The surface that this minibinder covers on its target, a DUF2007 domain-containing protein from Maribacter, is formed by a strand, a short loop and the faces of two helices. Nonpolar side chains lie there among positively charged ones. All structures and outcomes described here are computed: each verdict rests on a predicted interface, and none on a laboratory measurement.

The target sequence is: MDSTYKKVFGGNSIVARRIELLLKDNSIEPILKDESESARLAGFGTPLPDLIQIFVHKDEEIKALALINQLHKK

The starting binder, 78 residues long, is: SEDEVTPEDERLYRKVAREIVKEVLKEGGDEMNFAQILEKMNYRAFKRLPIKSEAKAEALFEILLDAYDEIEEELEKQ

Structure prediction before any mutation:
């Protein structure tokens, strides 16, 4: 992913889907990349079936991170 | 059904979630934004609790978020 896009989250597909929907509900269209094979090659040996990375345009990064931060109440 | 969240599941998830939140915050919580903290907590939670049910996975995620707030508040009072 080039420098125009910024990673805002990485996790399993279930949580990544929830974050994708949160961003879309706020007019941010994220790009999702399945990085499960790359994680295994880097030696993570992950017990999770997937690793999904979520990217947004750099102009949307601050808003996206703020939305993710709102997932907790405090 | 096997996909339903039981009170026993909730008790286990809360116990594990609180342990994980404490671990992640000790490992540099002051140096991370919340998205980074959440990513670490999520990875550890699902590594320790290899849940496949969507309902249980969402419950664990919500319990993680609640545990994070509880621990942060406890640390602020100290």
């Amino acid at each position: 992913m080039d420098s125009t896009y910024k990673k805002v989250f990485g996790g399993n597909s279930i949580v990544a889907r929830r974050i994708e929907l949160l961003l879309k509900d706020n007019s941010i269209e994220p790009i999702l990349k399945d990085e499960s094979e790359s994680a295994r090659l880097a030696g993570f040996g992950t017990p999770l079936p997937d690793l999904i990375q979520i990217f947004v345009h750099k102009d949307e990064e601050i808003k996206a991170l703020a939305l993710i931060n709102q997932l907790h109440k405090k | 059904s096997e996909d339903e969240v039981t009170p026993e599941d909730e008790r286990l998830y809360r116990k594990v979630a609180r342990e994980i939140v404490k671990e992640v915050l000790k490992e540099g919580g002051d140096e991370m934004n919340f998205a980074q903290i959440l990513e670490k907590m999520n990875y550890r939670a699902f590594k320790r609790l290899p849940i496949k049910s969507e309902a249980k996975a969402e419950a664990l995620f919500e319990i993680l978020l609640d545990a994070y707030d509880e621990i942060e508040e406890e640390l602020e009072k100290q």

The binder presents its second and third helices. From the second, F34 and A35 rest against target I68, L38 and E39 cover target F9, and N42 and F46 meet target V15. From the third, A57, F61 and E62 lie along target I14, V15 and R18, while L65, Y68 and D69 gather around target L71 and H72. Residues belong to the binder unless marked as the target's. Each candidate carries several swaps and is compared with the template, the best design so far.

The first candidate combines E39→V, E58→D and L65→I. In the template, E39 forms a salt bridge with target K7, lies over target F9 and G10, and hydrogen-bonds to that glycine's backbone. E58 grazes target I14, and L65 rests on target L71. The set is predicted to be severely damaging, and no reliable bound arrangement emerges. Valine cannot make glutamate's polar contacts, but its effect cannot be separated from those of the other swaps.

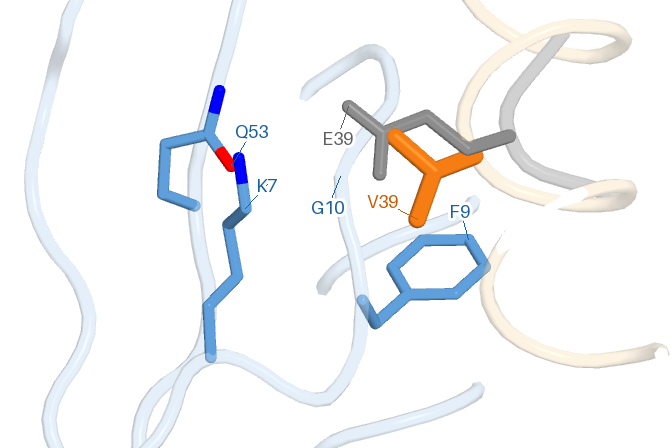
E39→V beside target K7, F9 and G10, with the old side chain gray, the new one orange and target residues blue. Here and below, any dashes link polar atoms that lie close in one sampled model; the text follows the consensus of the predictions, so the two can differ.

Next come E39→L, F61→Y and Y68→E. E39 faces the target strand, F61 lies against target V15 and R18, and Y68 leans on target H72. This candidate is expected to be a much weaker binder. Its placement is uncertain, so any cause is conjecture: an added hydroxyl may fit poorly at 61, and position 68 gives up its ring.

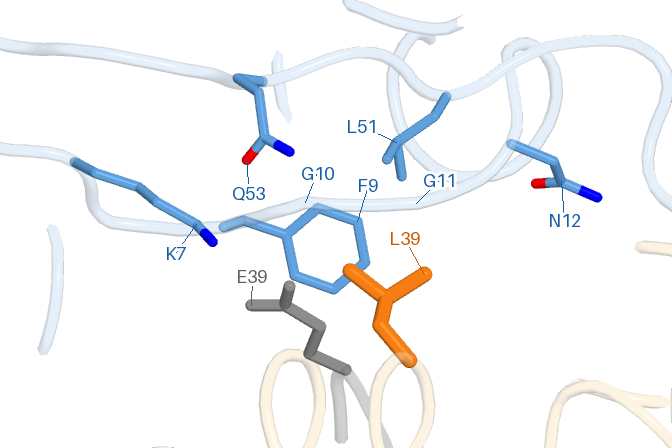
E39→L, superimposed on the template's pose, near target K7, F9 and G10.

A35→E, E62→Q and Y68→H alter an alanine touching target I68, the salt-bridge partner of target R18, and the ring beside target H72. The combination is predicted to be highly damaging and yields no dependable complex. Putting a charge against isoleucine while removing one opposite arginine plausibly spoils the match at both sites.

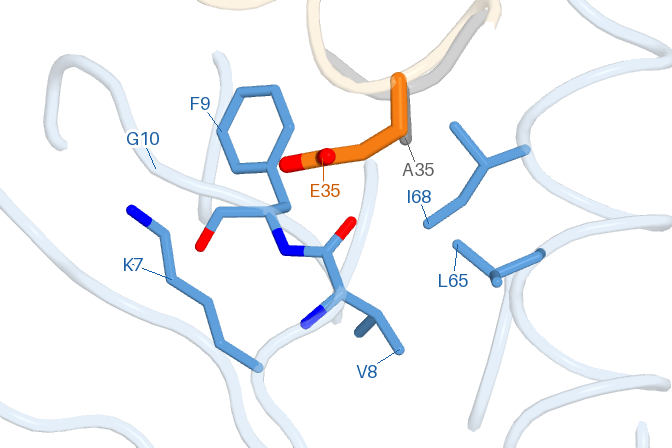
A35→E with target F9, L65 and I68 among its neighbours.

Another candidate carries F46→Y, L65→A and Y68→N. F46 covers target N12 and V15, while L65 and Y68 meet target L71 and H72, respectively. Much weaker binding is predicted, with no settled position on the target. The smaller side chains at 65 and 68 may leave too little surface against the target's last helix.

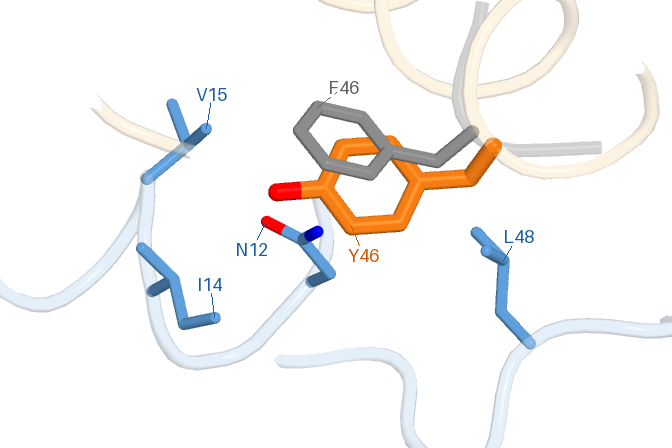
F46→Y, overlaid on the template's pose, with target N12, I14, V15 and L48.

With L38→V, E39→Q and L65→S, the changes fall on the leucine over target F9, the glutamate paired with target K7, and the leucine against target L71. Together they are predicted to be very damaging. New contacts cannot be assigned with confidence, but shortening both leucines probably thins the nonpolar packing.

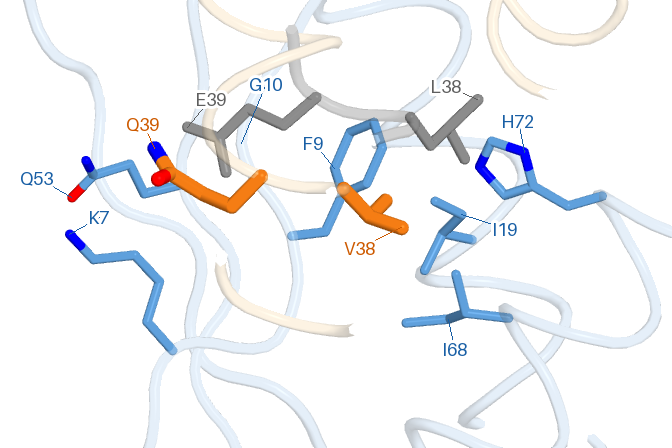
E39→Q and L38→V, shown with target K7, F9, G10 and I68.

The swaps N33→D, L65→Y and E73→K involve a loop residue that brushes target L65, the binder's own L65 against target L71, and a glutamate that just reaches target K74. A far weaker binder is expected, and the modelled complex is unreliable. Tyrosine may be a poor fit for the leucine's space, although the two charge changes could also contribute.

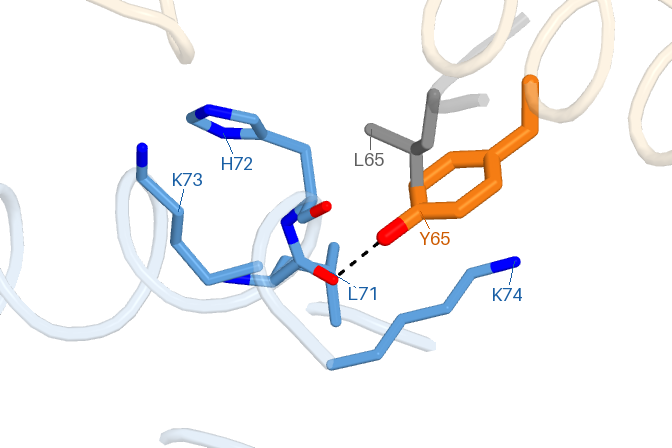
L65→Y next to target L71, H72, K73 and K74.

A35→L, L38→R and N42→V all lie on the second helix, where the old residues touch target I68, F9 and V15, respectively. This set is predicted to be strongly damaging, leaving no trustworthy placement. A likely difficulty is the cost of taking arginine's charge out of water into a nonpolar patch, and leucine may also crowd the alanine's site.

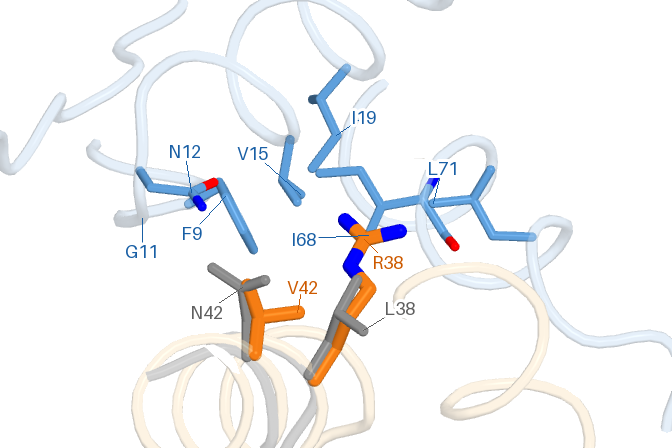
L38→R and N42→V, superimposed on the template's pose, with target F9, N12, V15 and I68.

On the third helix, E62→R, Y68→L and E73→L replace the acid paired with target R18, the ring on target H72, and a residue skimming target K74. The candidate is expected to bind far more weakly. None of the new side chains keeps a persistent contact. Elsewhere, N42 leaves target V15 for target F9 and the backbone of target N12, F61 reaches target L71, and E39 loses target F9 and its hydrogen bond to target G10. Repulsion between R62 and target R18 could help drive this rearrangement.

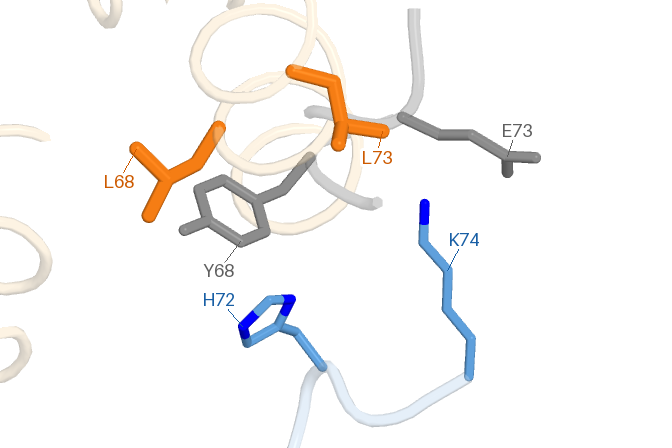
Y68→L and E73→L alongside target H72 and K74.

The next candidate joins F34→Y, L38→S and E58→Q. F34 nestles against target I68, N69 and H72, L38 covers target F9, and E58 has only a glancing contact with target I14. The swaps are predicted to be severely damaging, and no clear binding mode results. Making both 34 and 38 more polar may weaken their shared nonpolar face.

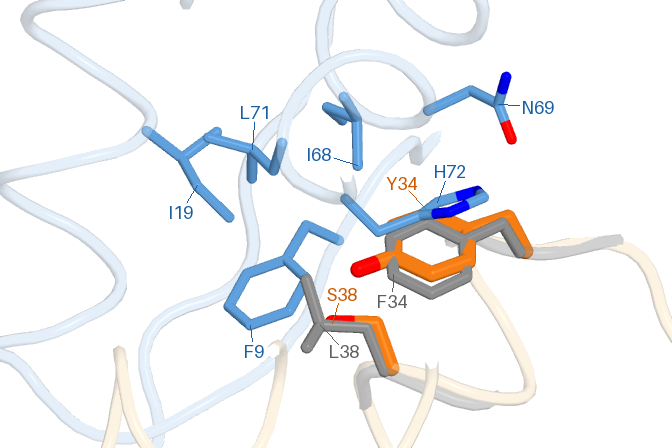
F34→Y and L38→S, overlaid on the template's pose, with target F9, I68, N69 and H72.

L38→H, F46→R and E62→D change the leucine on target F9, the ring over target N12 and V15, and the acid facing target R18. A much weaker binder is predicted, without a credible docked structure. Aspartate preserves the charge, so suspicion falls more naturally on the two nonpolar side chains turned polar.

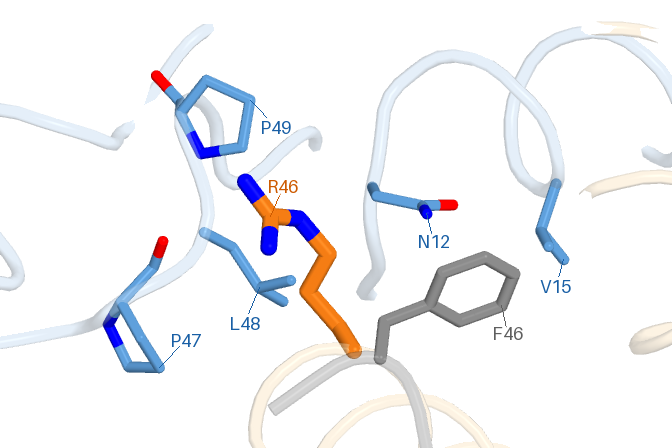
F46→R, placed in the template's pose, near target N12, V15 and P49.

P7→E, F61→L and E62→D come next. P7, in the first helix, has no lasting target contact, F61 lies on target V15 and R18, and E62 pairs with that arginine. The combination is predicted to be advantageous, and it becomes the template. L61 and D62 keep their predecessors' contacts, while L38 gains target V15, E58 settles against target I14, and N42 hydrogen-bonds to the backbone of target N12. The shorter side chains may let the helices seat more closely, though no swap can be credited alone. Aspartate at 62 is evidently acceptable in this setting.

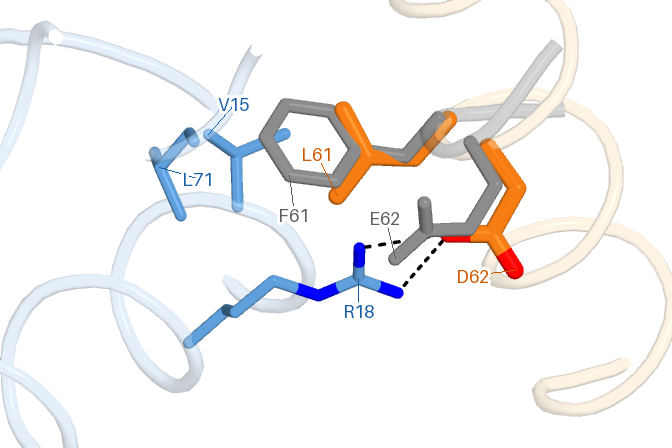
F61→L and E62→D facing target V15, R18 and L71.

On this template, K15→R, E39→S and A57→G alter a first-helix residue with no regular target partner, the glutamate bridging to target K7, and the alanine on target I14. They are predicted to be highly damaging. S39 retains the contacts with target F9 and G10, including the hydrogen bond, but lacks the salt bridge. G57 scarcely reaches target I14, E58 loses its packing there, and L38 leaves target V15, although N42 gains target F9 and F46 gains target V15. Removing alanine's methyl group may loosen the third helix against the target, and the lost charge pair may matter in this context.

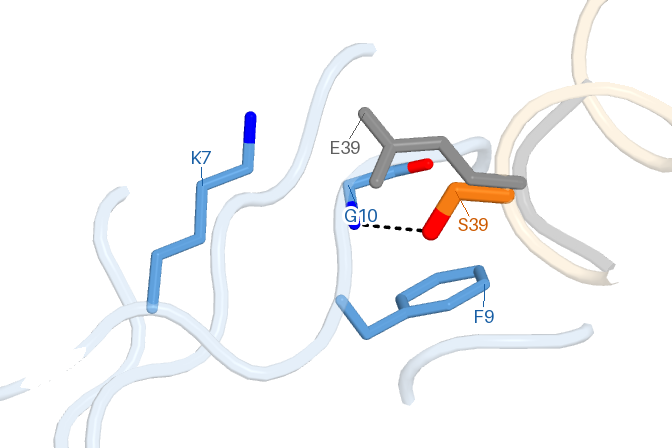
E39→S opposite target K7, F9 and G10.

In the candidate with Q36→E, N42→Y and E72→R, only N42 starts with steady contacts, touching target V15 and hydrogen-bonding to the backbone of target N12. The swaps are predicted to be tolerated, with no clear change, and the template stays. Y42 lies against target N12 and V15, while L38 loses target F9 and E39 loses its salt bridge and hydrogen bond. The ring's packing may roughly offset those losses.

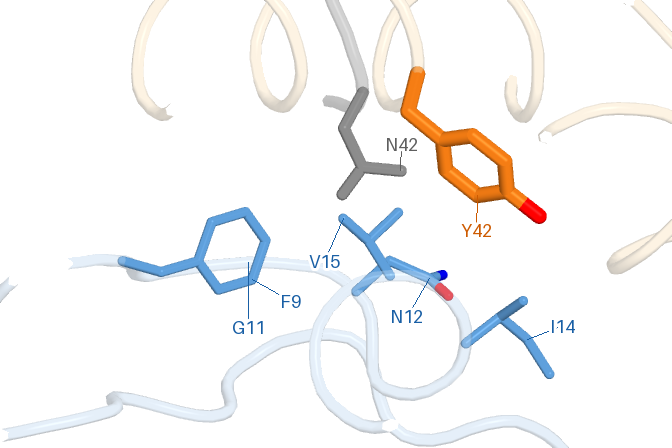
N42→Y amid target F9, N12, I14 and V15.

E39→G, N42→Y and F46→Y follow one face of the second helix. E39 engages target K7, F9 and G10, N42 meets target N12 and V15, and F46 rests on target N12. This candidate is expected to be a stronger binder, and all three swaps enter the template. Y42 again covers target N12 and V15, but G39 only skims the strand, Y46 hardly reaches target N12, and L38 loses target F9. The contacts alone do not explain the gain. Since E39 loses its polar bonds in the previous Y42 candidate, removing its side chain may cost little here and give the ring room to settle.

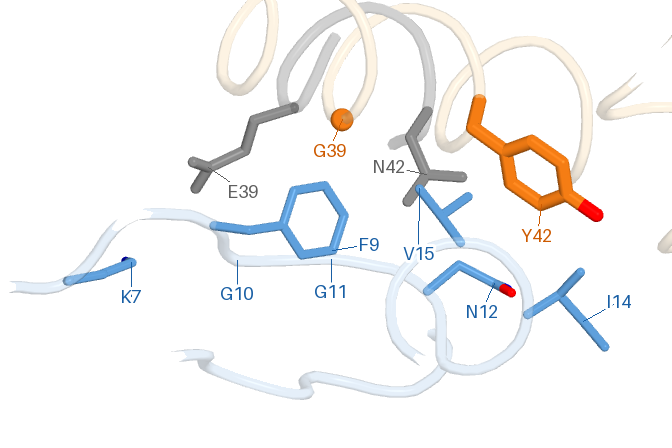
N42→Y and E39→G with target K7, F9, G10, N12 and V15.

Y42→S, Y46→Q and L61→E replace the ring on target N12 and V15, the ring brushing target N12, and the leucine on target V15 and R18. They are predicted to be tolerated, performing about as well as the template, and are not carried forward. S42 keeps the ring's partners and adds hydrogen bonding to target N12. Q46 meets target L48 and D50, and E61 hydrogen-bonds to target N12 while lying against target I14 and V15. L38 regains target F9, Y43 reaches target L51, and the E58 backbone bonds to target R18. Meanwhile L65 loses target L71 and H72, and D69 no longer packs against that histidine. New contacts at one end appear to compensate for losses at the other.

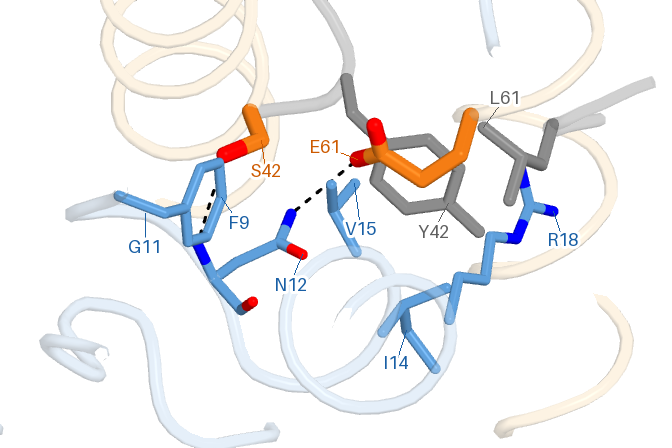
Y42→S and L61→E near target N12, I14, V15 and R18.

F34→Y, E58→Q and D62→Q alter the ring against target I68, N69 and H72 and two acids that now both pair with target R18, with E58 also touching target I14. Far weaker binding is expected, and the binder cannot be placed reliably. Neutralizing both partners of the arginine is a plausible cause, as is adding a hydroxyl to a closely packed ring.

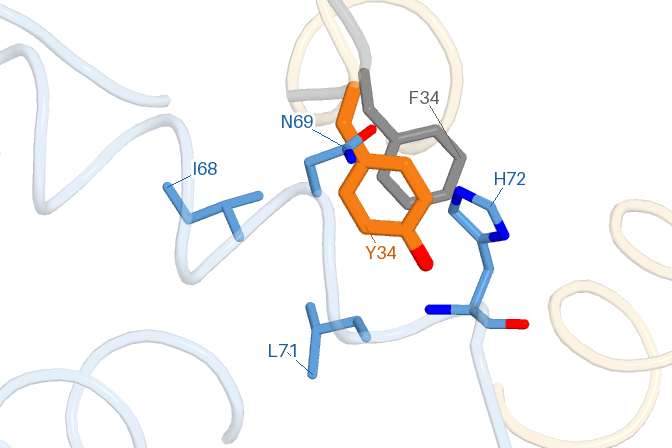
F34→Y, superimposed on the template's pose, with target I68, N69, L71 and H72.

G39→L, L61→W and D69→E each enlarge a residue: the glycine skimming target F9 and G10, the leucine on target V15 and R18, and the aspartate hydrogen-bonded to target H72. The set is predicted to be severely damaging, with no convincing complex. The added bulk may hold the surfaces apart.

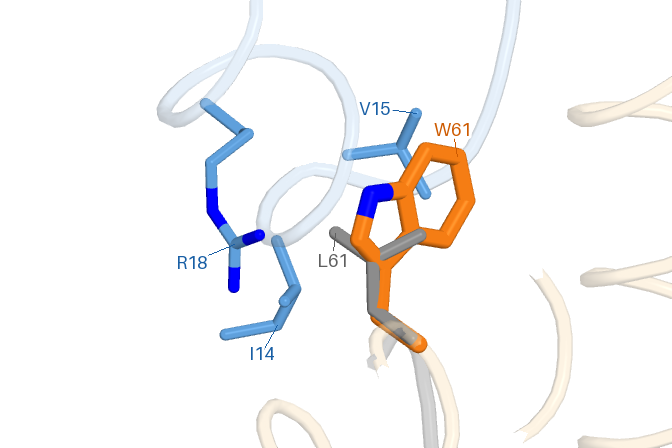
L61→W, overlaid on the template's pose, beside target I14, V15 and R18.

The best design overall carries P7→E, E39→G, N42→Y, F46→Y, F61→L and E62→D. It is expected to be a much stronger binder than the starting design, and its interface is modelled with confidence.

Its sequence is: SEDEVTEEDERLYRKVAREIVKEVLKEGGDEMNFAQILGKMYYRAYKRLPIKSEAKAEALLDILLDAYDEIEEELEKQ

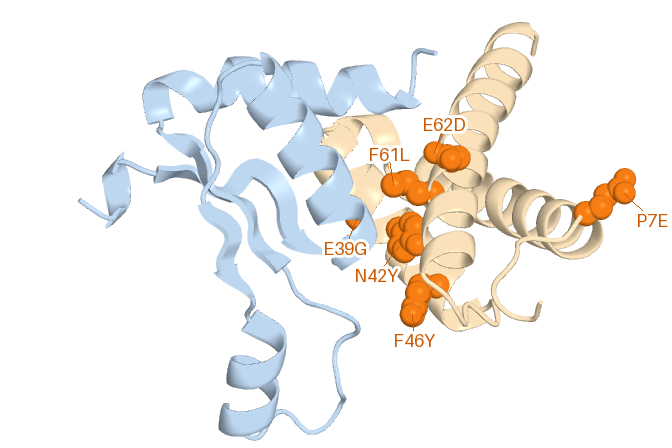
The whole final complex, with the target pale blue, the binder pale orange and side chains that differ from the start as orange spheres.

The predictions favor a close nonpolar fit bordered by acidic side chains, although every preference is inferred from swaps made in groups. Against target I68, L71 and H72, they favor keeping F34, a small A35, L65, an aromatic Y68 and the hydrogen-bonding D69. Around target N12, I14 and V15, the preferred set is L38, Y42, A57 and L61, with Y43 reaching target P49. A polar alternative that includes S42 and E61 does about as well. E54 pairs with target R17, and E58 and D62 with target R18.

Position 39 depends on its neighbours: glycine is favored alongside Y42 and Y46, whereas candidates with valine, leucine, glutamine or serine there all fare poorly. The predictions also argue against replacing the leucines at 38 and 65 or the tyrosine at 68, enlarging A35, placing tyrosine at 34, placing tyrosine or tryptophan at 61, and neutralizing or reversing the negative charge that faces target R18.